An arginine on a β-strand marks this site, its long, charged side chain offering both hydrogen bonds and a surface to pack against. Nonpolar strand residues and helical segments lie nearby. The target is a RelE/ParE family toxin of a type II toxin-antitoxin system from Caulobacteraceae, and the binder is a nanobody.

Target sequence: MKRRVVLARAVERDLVRLSDFLAGKSPQAARRSADAIKAAVRSLETFALRGRVTASDLRELNVDFGRDGYVIQYRVEPEIVLVLRISHALEDREP

Starting nanobody: QVQLAETGGGLVQPGGARTLSCAASESISSLSAIGWYRQAPGKPRELVAEIVGRFLINYGDSLKGRFTISRDNAANTVNLQMNNLAPEDTALYYCNAILLYDDEVFNYWGQGTQVTVSS

The two are predicted to dock like this:
Amino acid sequence: MKRRVVLARAVERDLVRLSDFLAGKSPQAARRSADAIKAAVRSLETFALRGRVTASDLRELNVDFGRDGYVIQYRVEPEIVLVLRISHALEDREP
Amino acid sequence: QVQLAETGGGLVQPGGARTLSCAASESISSLSAIGWYRQAPGKPRELVAEIVGRFLINYGDSLKGRFTISRDNAANTVNLQMNNLAPEDTALYYCNAILLYDDEVFNYWGQGTQVTVSS
Repeated sequence: MKRRVVLARAVERDLVRLSDFLAGKSPQAARRSADAIKAAVRSLETFALRGRVTASDLRELNVDFGRDGYVIQYRVEPEIVLVLRISHALEDREP
Repeated sequence: QVQLAETGGGLVQPGGARTLSCAASESISSLSAIGWYRQAPGKPRELVAEIVGRFLINYGDSLKGRFTISRDNAANTVNLQMNNLAPEDTALYYCNAILLYDDEVFNYWGQGTQVTVSS
């Protein structure tokens, strides 16, 4: 069963921050990073339970990219996946 | 409360093109998702196209390459360009928006605009 993926407002700021960091070093890396994140987020439409459980209704999905990658924090509801935050794997994650 | 108003529907000849527009009462940049669904008589409502944040664009499986969704920030509208229309595209087309408020999901629908592709 497919779920509709939606993004919390904080994710928009997260994506800008993550893109700006890489774009200053390599525009090509920033594009590849964005593509990797998009693919992972889109996979949650079909495979919402693939991320590890961190609380009763909260999950984290690791995204491989470069040495450290990213973490997608999300919540699964009956018909939607709510993406809450996206962070570089070495960043402090907020609730 | 988000209000959505669709325009641009009407009668179109096969092979023709048409642009639908959805105006929102809230800034479209503040919506978590906005897009288009359609429902033909006797069929379930189906996704046509949606923009999730400013990050993902999804299209319905049956529409490959013929339809394009875009946002117009100056007009605060989300537009659906439909090309090479066929009778099977005849449907009531609905604008839909998702607003997240304090992590609660609110789902809004417009009244719909009819697109009829006649022979």

All statements about binding rest on a predicted interface score, and the structures too are computed, not measured. Numbering is sequential along each chain, with no antibody scheme. Substitutions are always in the nanobody, and the residues they contact belong to the target.

At the start, nanobody Y37, E50, N96 and I98 surround the arginine, target R4. CDR2 reaches the target's helices, while CDR3 lies along its strands. Each round modifies the working design, the best so far.

Round 1 makes V105P in CDR3, where valine packs against target I80. Predicted affinity is higher, and this becomes the working design. Proline keeps I80 and adds E77, though nanobody E104 now sits near that like charge. The ring may steady the loop while preserving a nonpolar contact.

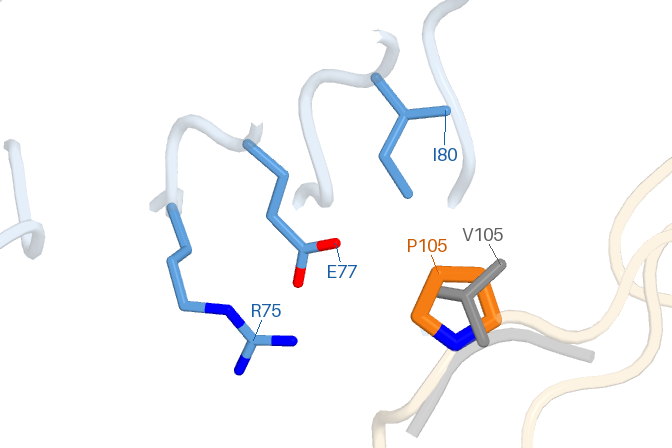
V105P near target R75, E77 and I80, with the old side chain gray, the new one orange and target residues blue. In every panel, a dashed line is a polar contact in that particular model; the discussion ignores those that don't recur across predictions.

Round 2 combines N58S, L100I and P105K. CDR2's N58 hydrogen-bonds to target R42, L100 rests on A8 and L82, and P105 meets E77 and I80. The variant is far inferior by the score. No reliable pose emerges, so a shortened hydrogen-bonding group and altered CDR3 packing are both possible causes.

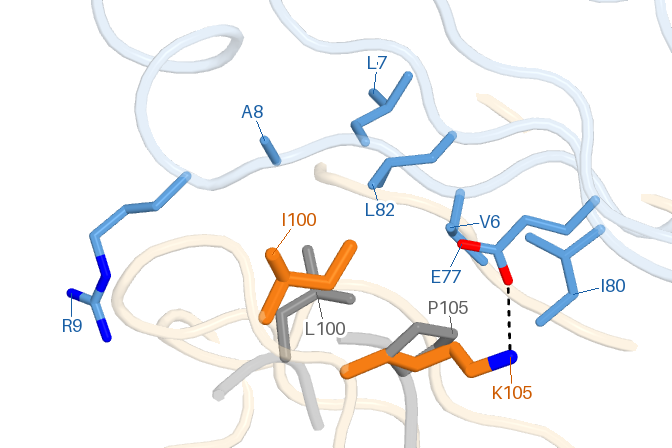
L100I and P105K with target A8, E77, I80 and L82.

Round 3 tries R54S in CDR2, where arginine forms a salt bridge and a backbone hydrogen bond with target E12. The substitution is predicted to be harmless but is not adopted. Serine keeps the backbone bond and adds its own, apparently compensating for the lost charge pair.

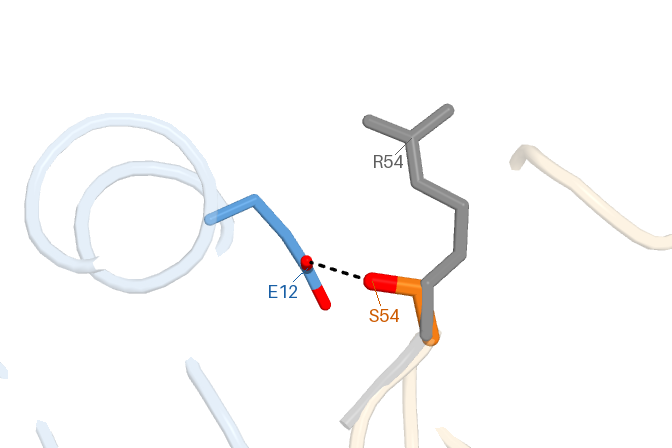
R54S beside target E12.

Round 4 brings S32M, E50T and I98E. S32 in CDR1 bonds to the backbone of target L7, E50 pairs with R4, and I98 lies against R4 and V6. The set is predicted to weaken binding greatly, and its placement is uncertain. Losing the salt bridge or putting charge against a valine could each be costly.

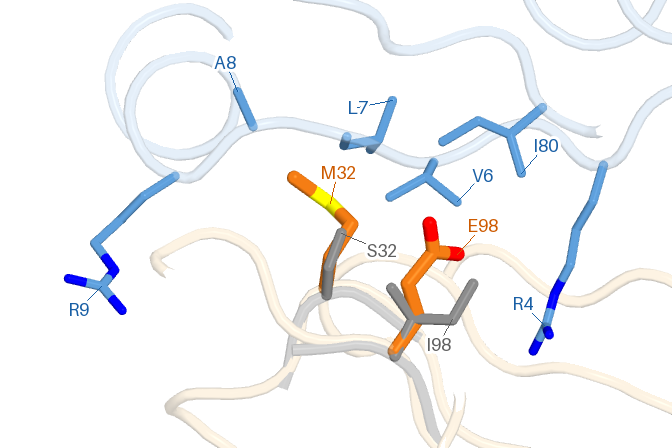
I98E and S32M overlaid on the earlier pose, near target R4, V6 and L7.

Round 5 pairs F55L with I98W. F55 nestles among target L7, L15, I37, K38 and V41, a largely hydrophobic pocket, while I98 covers R4 and V6. Predicted affinity is much lower. Without a dependable structure, crowding by tryptophan cannot be separated from the smaller pocket residue.

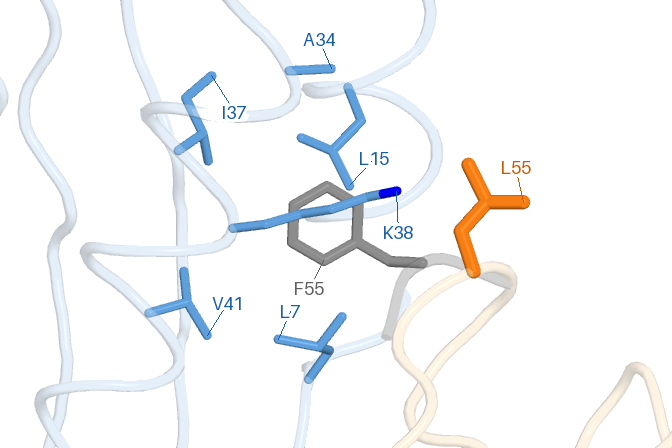
F55L overlaid on the earlier pose, among target L7, L15, I37, K38 and V41.

Round 6 introduces A33D and D103L. CDR1's A33 only grazes target R4, and D103 in CDR3 bonds to R75 through its backbone. Together they are expected to hurt badly, and the model settles on no clear pose. Aspartate may be hard to bury at 33, though leucine could also contribute.

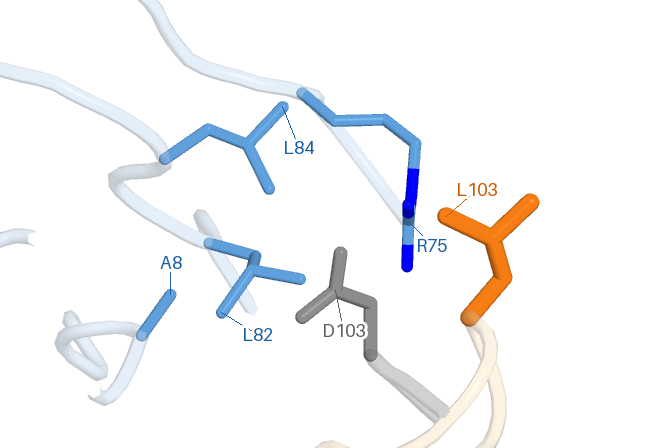
D103L overlaid on the earlier pose, near target R75, L82 and L84.

Round 7 makes F55I, N96R and I98P, changing the pocket residue, a hydrogen bond to target R4, and the packing on R4 and V6. By the score, the result is far inferior, with no trustworthy pose. Arginine might repel R4, and proline might distort the backbone at the base of CDR3.

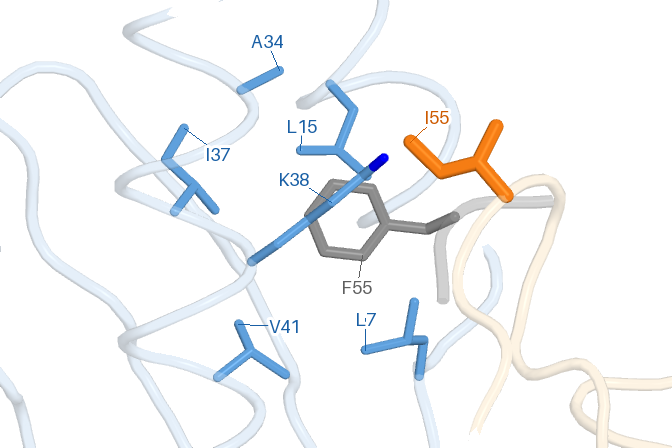
F55I overlaid on the earlier pose, among target L7, L15, I37 and V41.

Round 8 tests L100Q and P105H, where leucine touches target A8 and L82 and proline touches E77 and I80. The pair is predicted to be harmful. Glutamine keeps both neighbors, histidine retains I80 and hydrogen-bonds to E77, and nanobody E104 no longer crowds E77. Those apparent gains may not repay a polar group on a nonpolar patch or a looser loop.

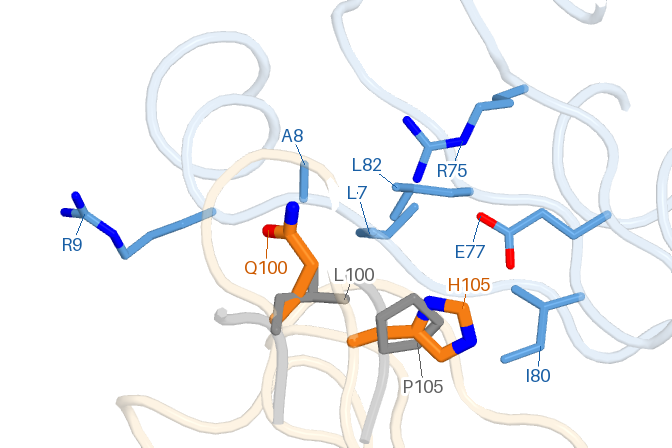
L100Q and P105H with target A8, E77, I80 and L82.

Round 9 makes only N96G, removing the CDR3 amide that hydrogen-bonds to target R4. Predicted affinity is far lower, and no convincing complex forms. This loss belongs to one position, probably through the missing bond, although glycine's flexibility may add to it.

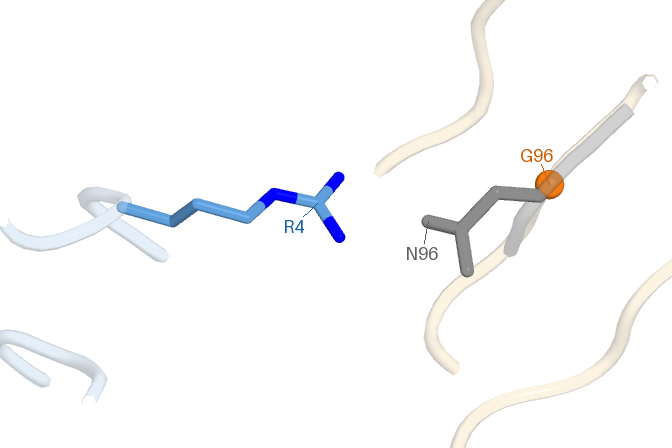
N96G beside target R4.

Round 10 combines A33V, E50A and L100D. A33 skims target R4, E50 forms a salt bridge with it, and L100 contacts A8 and L82. The combination is expected to hurt severely. The pose is unresolved, but uncoupling R4 and placing a carboxylate on nonpolar residues are plausible liabilities.

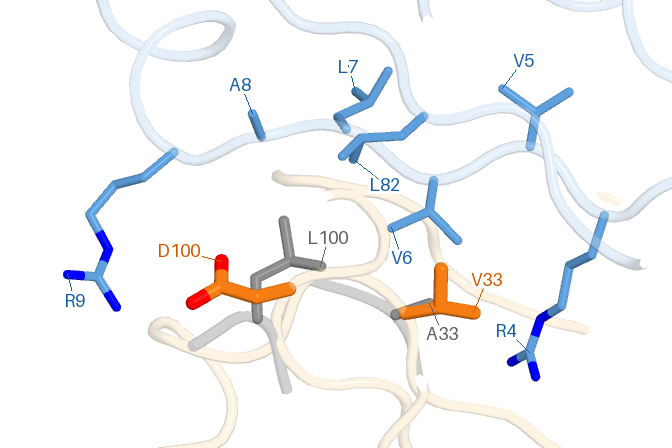
L100D and A33V overlaid on the earlier pose, near target V6, A8 and L82.

Round 11 joins A33V to D103N, replacing the alanine that brushes target R4 and the aspartate whose backbone bonds to R75. The pair is predicted to strengthen binding greatly and enters the working design. V33 packs on target V6, taking over from nanobody V52, while N103 keeps the R75 bond and reaches L82. Valine may fill a gap, and a neutral amide may suit the neighboring leucine better than a charge. Round 10's loss now looks more attributable to E50A or L100D.

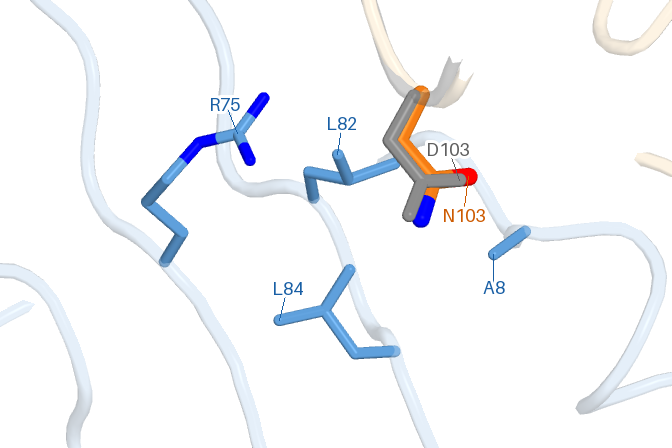
D103N with target A8, R75, L82 and L84.

Round 12 makes S30N, R54S and F55L. In CDR1, S30 has a backbone hydrogen bond to target R9; R54 pairs with E12, and F55 fills the pocket. The variant is superior by the score, so all three carry forward. N30 has no stable contact, S54 hydrogen-bonds to E12, L55 keeps the pocket neighbors, and nanobody L56 gains target R42. CDR2 may seat better, but no substitution can claim the gain alone. Leucine's acceptance here points to I98W as round 5's likelier problem.

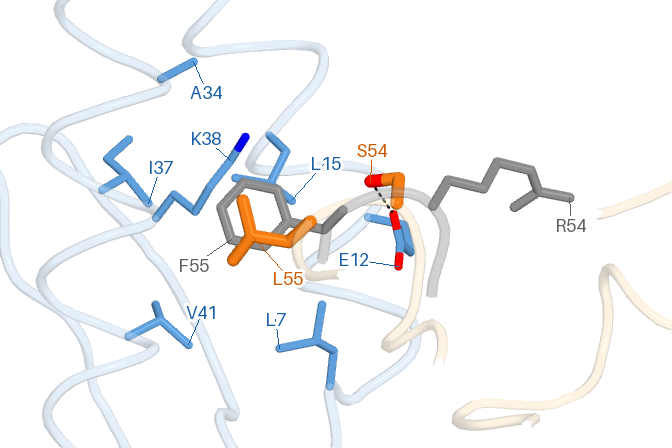
F55L and R54S with target L7, E12, L15, I37 and V41.

Round 13 tries L99Y and N107T in CDR3. L99 has no lasting contact, whereas N107 hydrogen-bonds to target R4. Predicted affinity is essentially unchanged, and the working design stands. Tyrosine just brushes R9 and threonine loses R4, suggesting that this bond matters less than the one from nanobody N96.

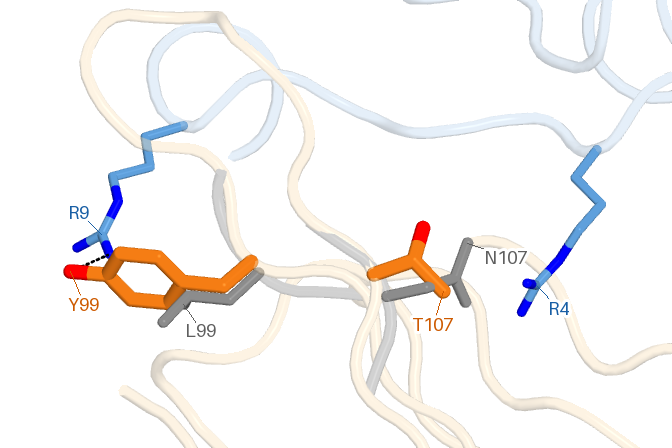
N107T and L99Y with target R4 and R9.

Round 14 makes the reversion V33A, trimming the side chain that sits on target V6. This is expected to hurt. Alanine only skims R4 and V6; nanobody V52 shifts from target V5 to V6, and nanobody L100 loses V6. Although nanobody E50 escapes the like charge of target E45, valine's bulk seems worth more, supporting its share in round 11's gain.

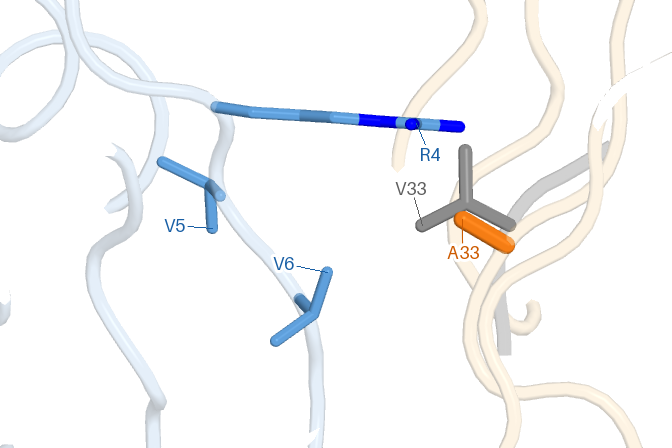
V33A with target R4, V5 and V6.

Round 15 pairs L55E with N96D, altering the pocket leucine and the amide bonded to target R4. Binding is predicted to weaken sharply, with no credible pose. Aspartate could in principle pair with R4, but glutamate would bring charge into a hydrophobic pocket, and their effects cannot be separated.

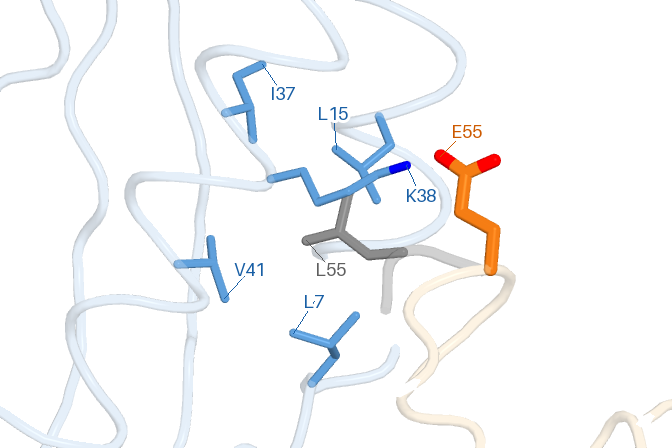
L55E overlaid on the earlier pose, among target L7, L15, I37, K38 and V41.

Round 16 brings E50P, L55M and I98Q. E50 bridges to target R4 while lying near E45, L55 occupies the pocket, and I98 contacts R4 and V6. The set is predicted to be very harmful, leaving the binding mode undefined. Methionine is a mild exchange, so suspicion falls more on the two substitutions around R4.

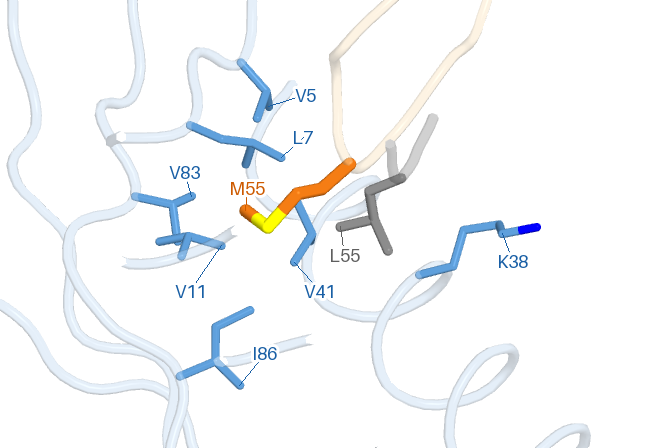
L55M overlaid on the earlier pose, near target L7, K38 and V41.

Round 17 combines L55S, L56W and P105R. Beside the pocket residue, L56 lies along target K38 and R42, while P105 rests on I80. Predicted affinity is much lower, and the nanobody finds no consistent position. Serine probably underfills the pocket, though either larger replacement could also disturb packing.

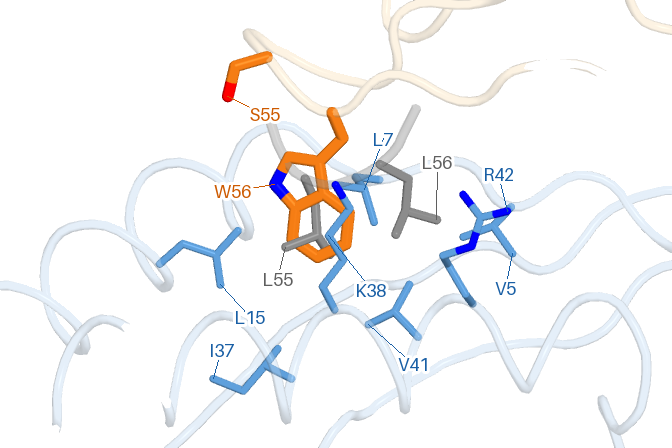
L56W and L55S with target L7, I37, K38, V41 and R42.

Round 18 tests S32A, where serine by now only brushes target V6 and L7. The variant is level by the score and is not kept. Alanine makes the same faint contacts, so the hydroxyl appears dispensable. A new salt bridge between nanobody E104 and target R75 brings no evident benefit.

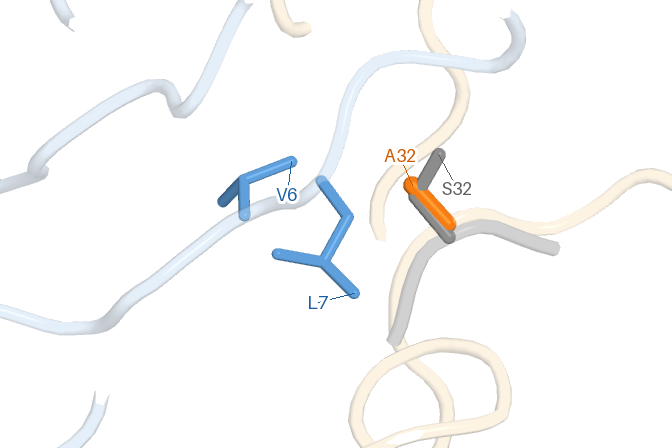
S32A with target V6 and L7.

Round 19 makes S32G, L55W and N103L. S32 lightly touches target V6 and L7, L55 sits in the pocket, and N103's backbone bonds to R75. The changes are expected to hurt greatly. These contacts all persist and L103 adds L84, but nanobody V33 loses target V6. Tryptophan might wedge the surfaces apart, though the contacts alone hardly explain so large a drop.

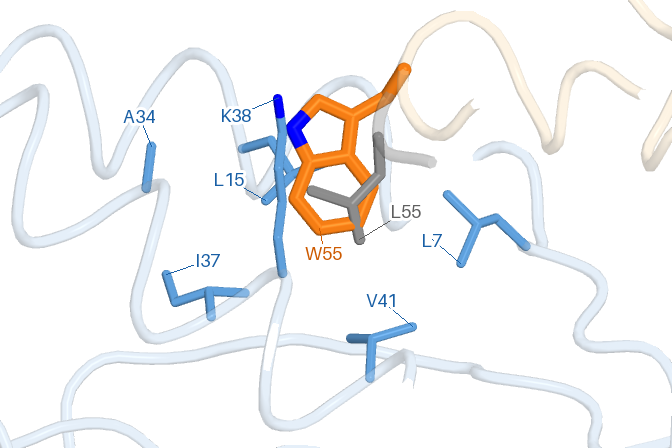
L55W among target L7, L15, I37, K38 and V41.

The best design overall comes from round 12 and carries S30N, A33V, R54S, F55L, D103N and V105P. It is far superior to the start by the score, with a confidently modelled interface.

Final nanobody: QVQLAETGGGLVQPGGARTLSCAASESISNLSVIGWYRQAPGKPRELVAEIVGSLLINYGDSLKGRFTISRDNAANTVNLQMNNLAPEDTALYYCNAILLYDNEPFNYWGQGTQVTVSS

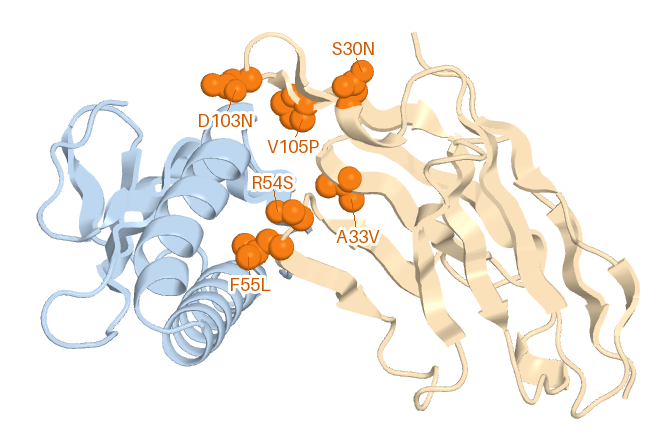
The final complex, target pale blue and nanobody pale orange, with side chains that differ from the start as orange spheres.

The predictions favor a binder that surrounds target R4 with an acid at 50, an amide at 96, tyrosine at 37 and isoleucine at 98. Of these, only N96 is tested alone; every combination altering 50 or 98 fares poorly. They also favor nonpolar cover for the strands and adjoining loop: valine at 33 on target V6, leucine at 100 on V6, A8 and L82, and proline at 105 on I80.

The pocket of target L7, L15, I37, K38 and V41 accepts leucine or phenylalanine at 55. Around it, serine at 54 suffices for target E12, L56 packs on K38 and R42, and N58 hydrogen-bonds to R42 and E45. Across the site, asparagine at 103 preserves a backbone bond to target R75. Nanobody positions 32, 99 and 107 tolerate modest exploration. The predictions argue against stripping N96 or shrinking V33 and, less certainly because the substitutions come in groups, against losing the R4 salt bridge, putting polar or charged groups on the nonpolar patches, or placing tryptophan at 55, 56 or 98.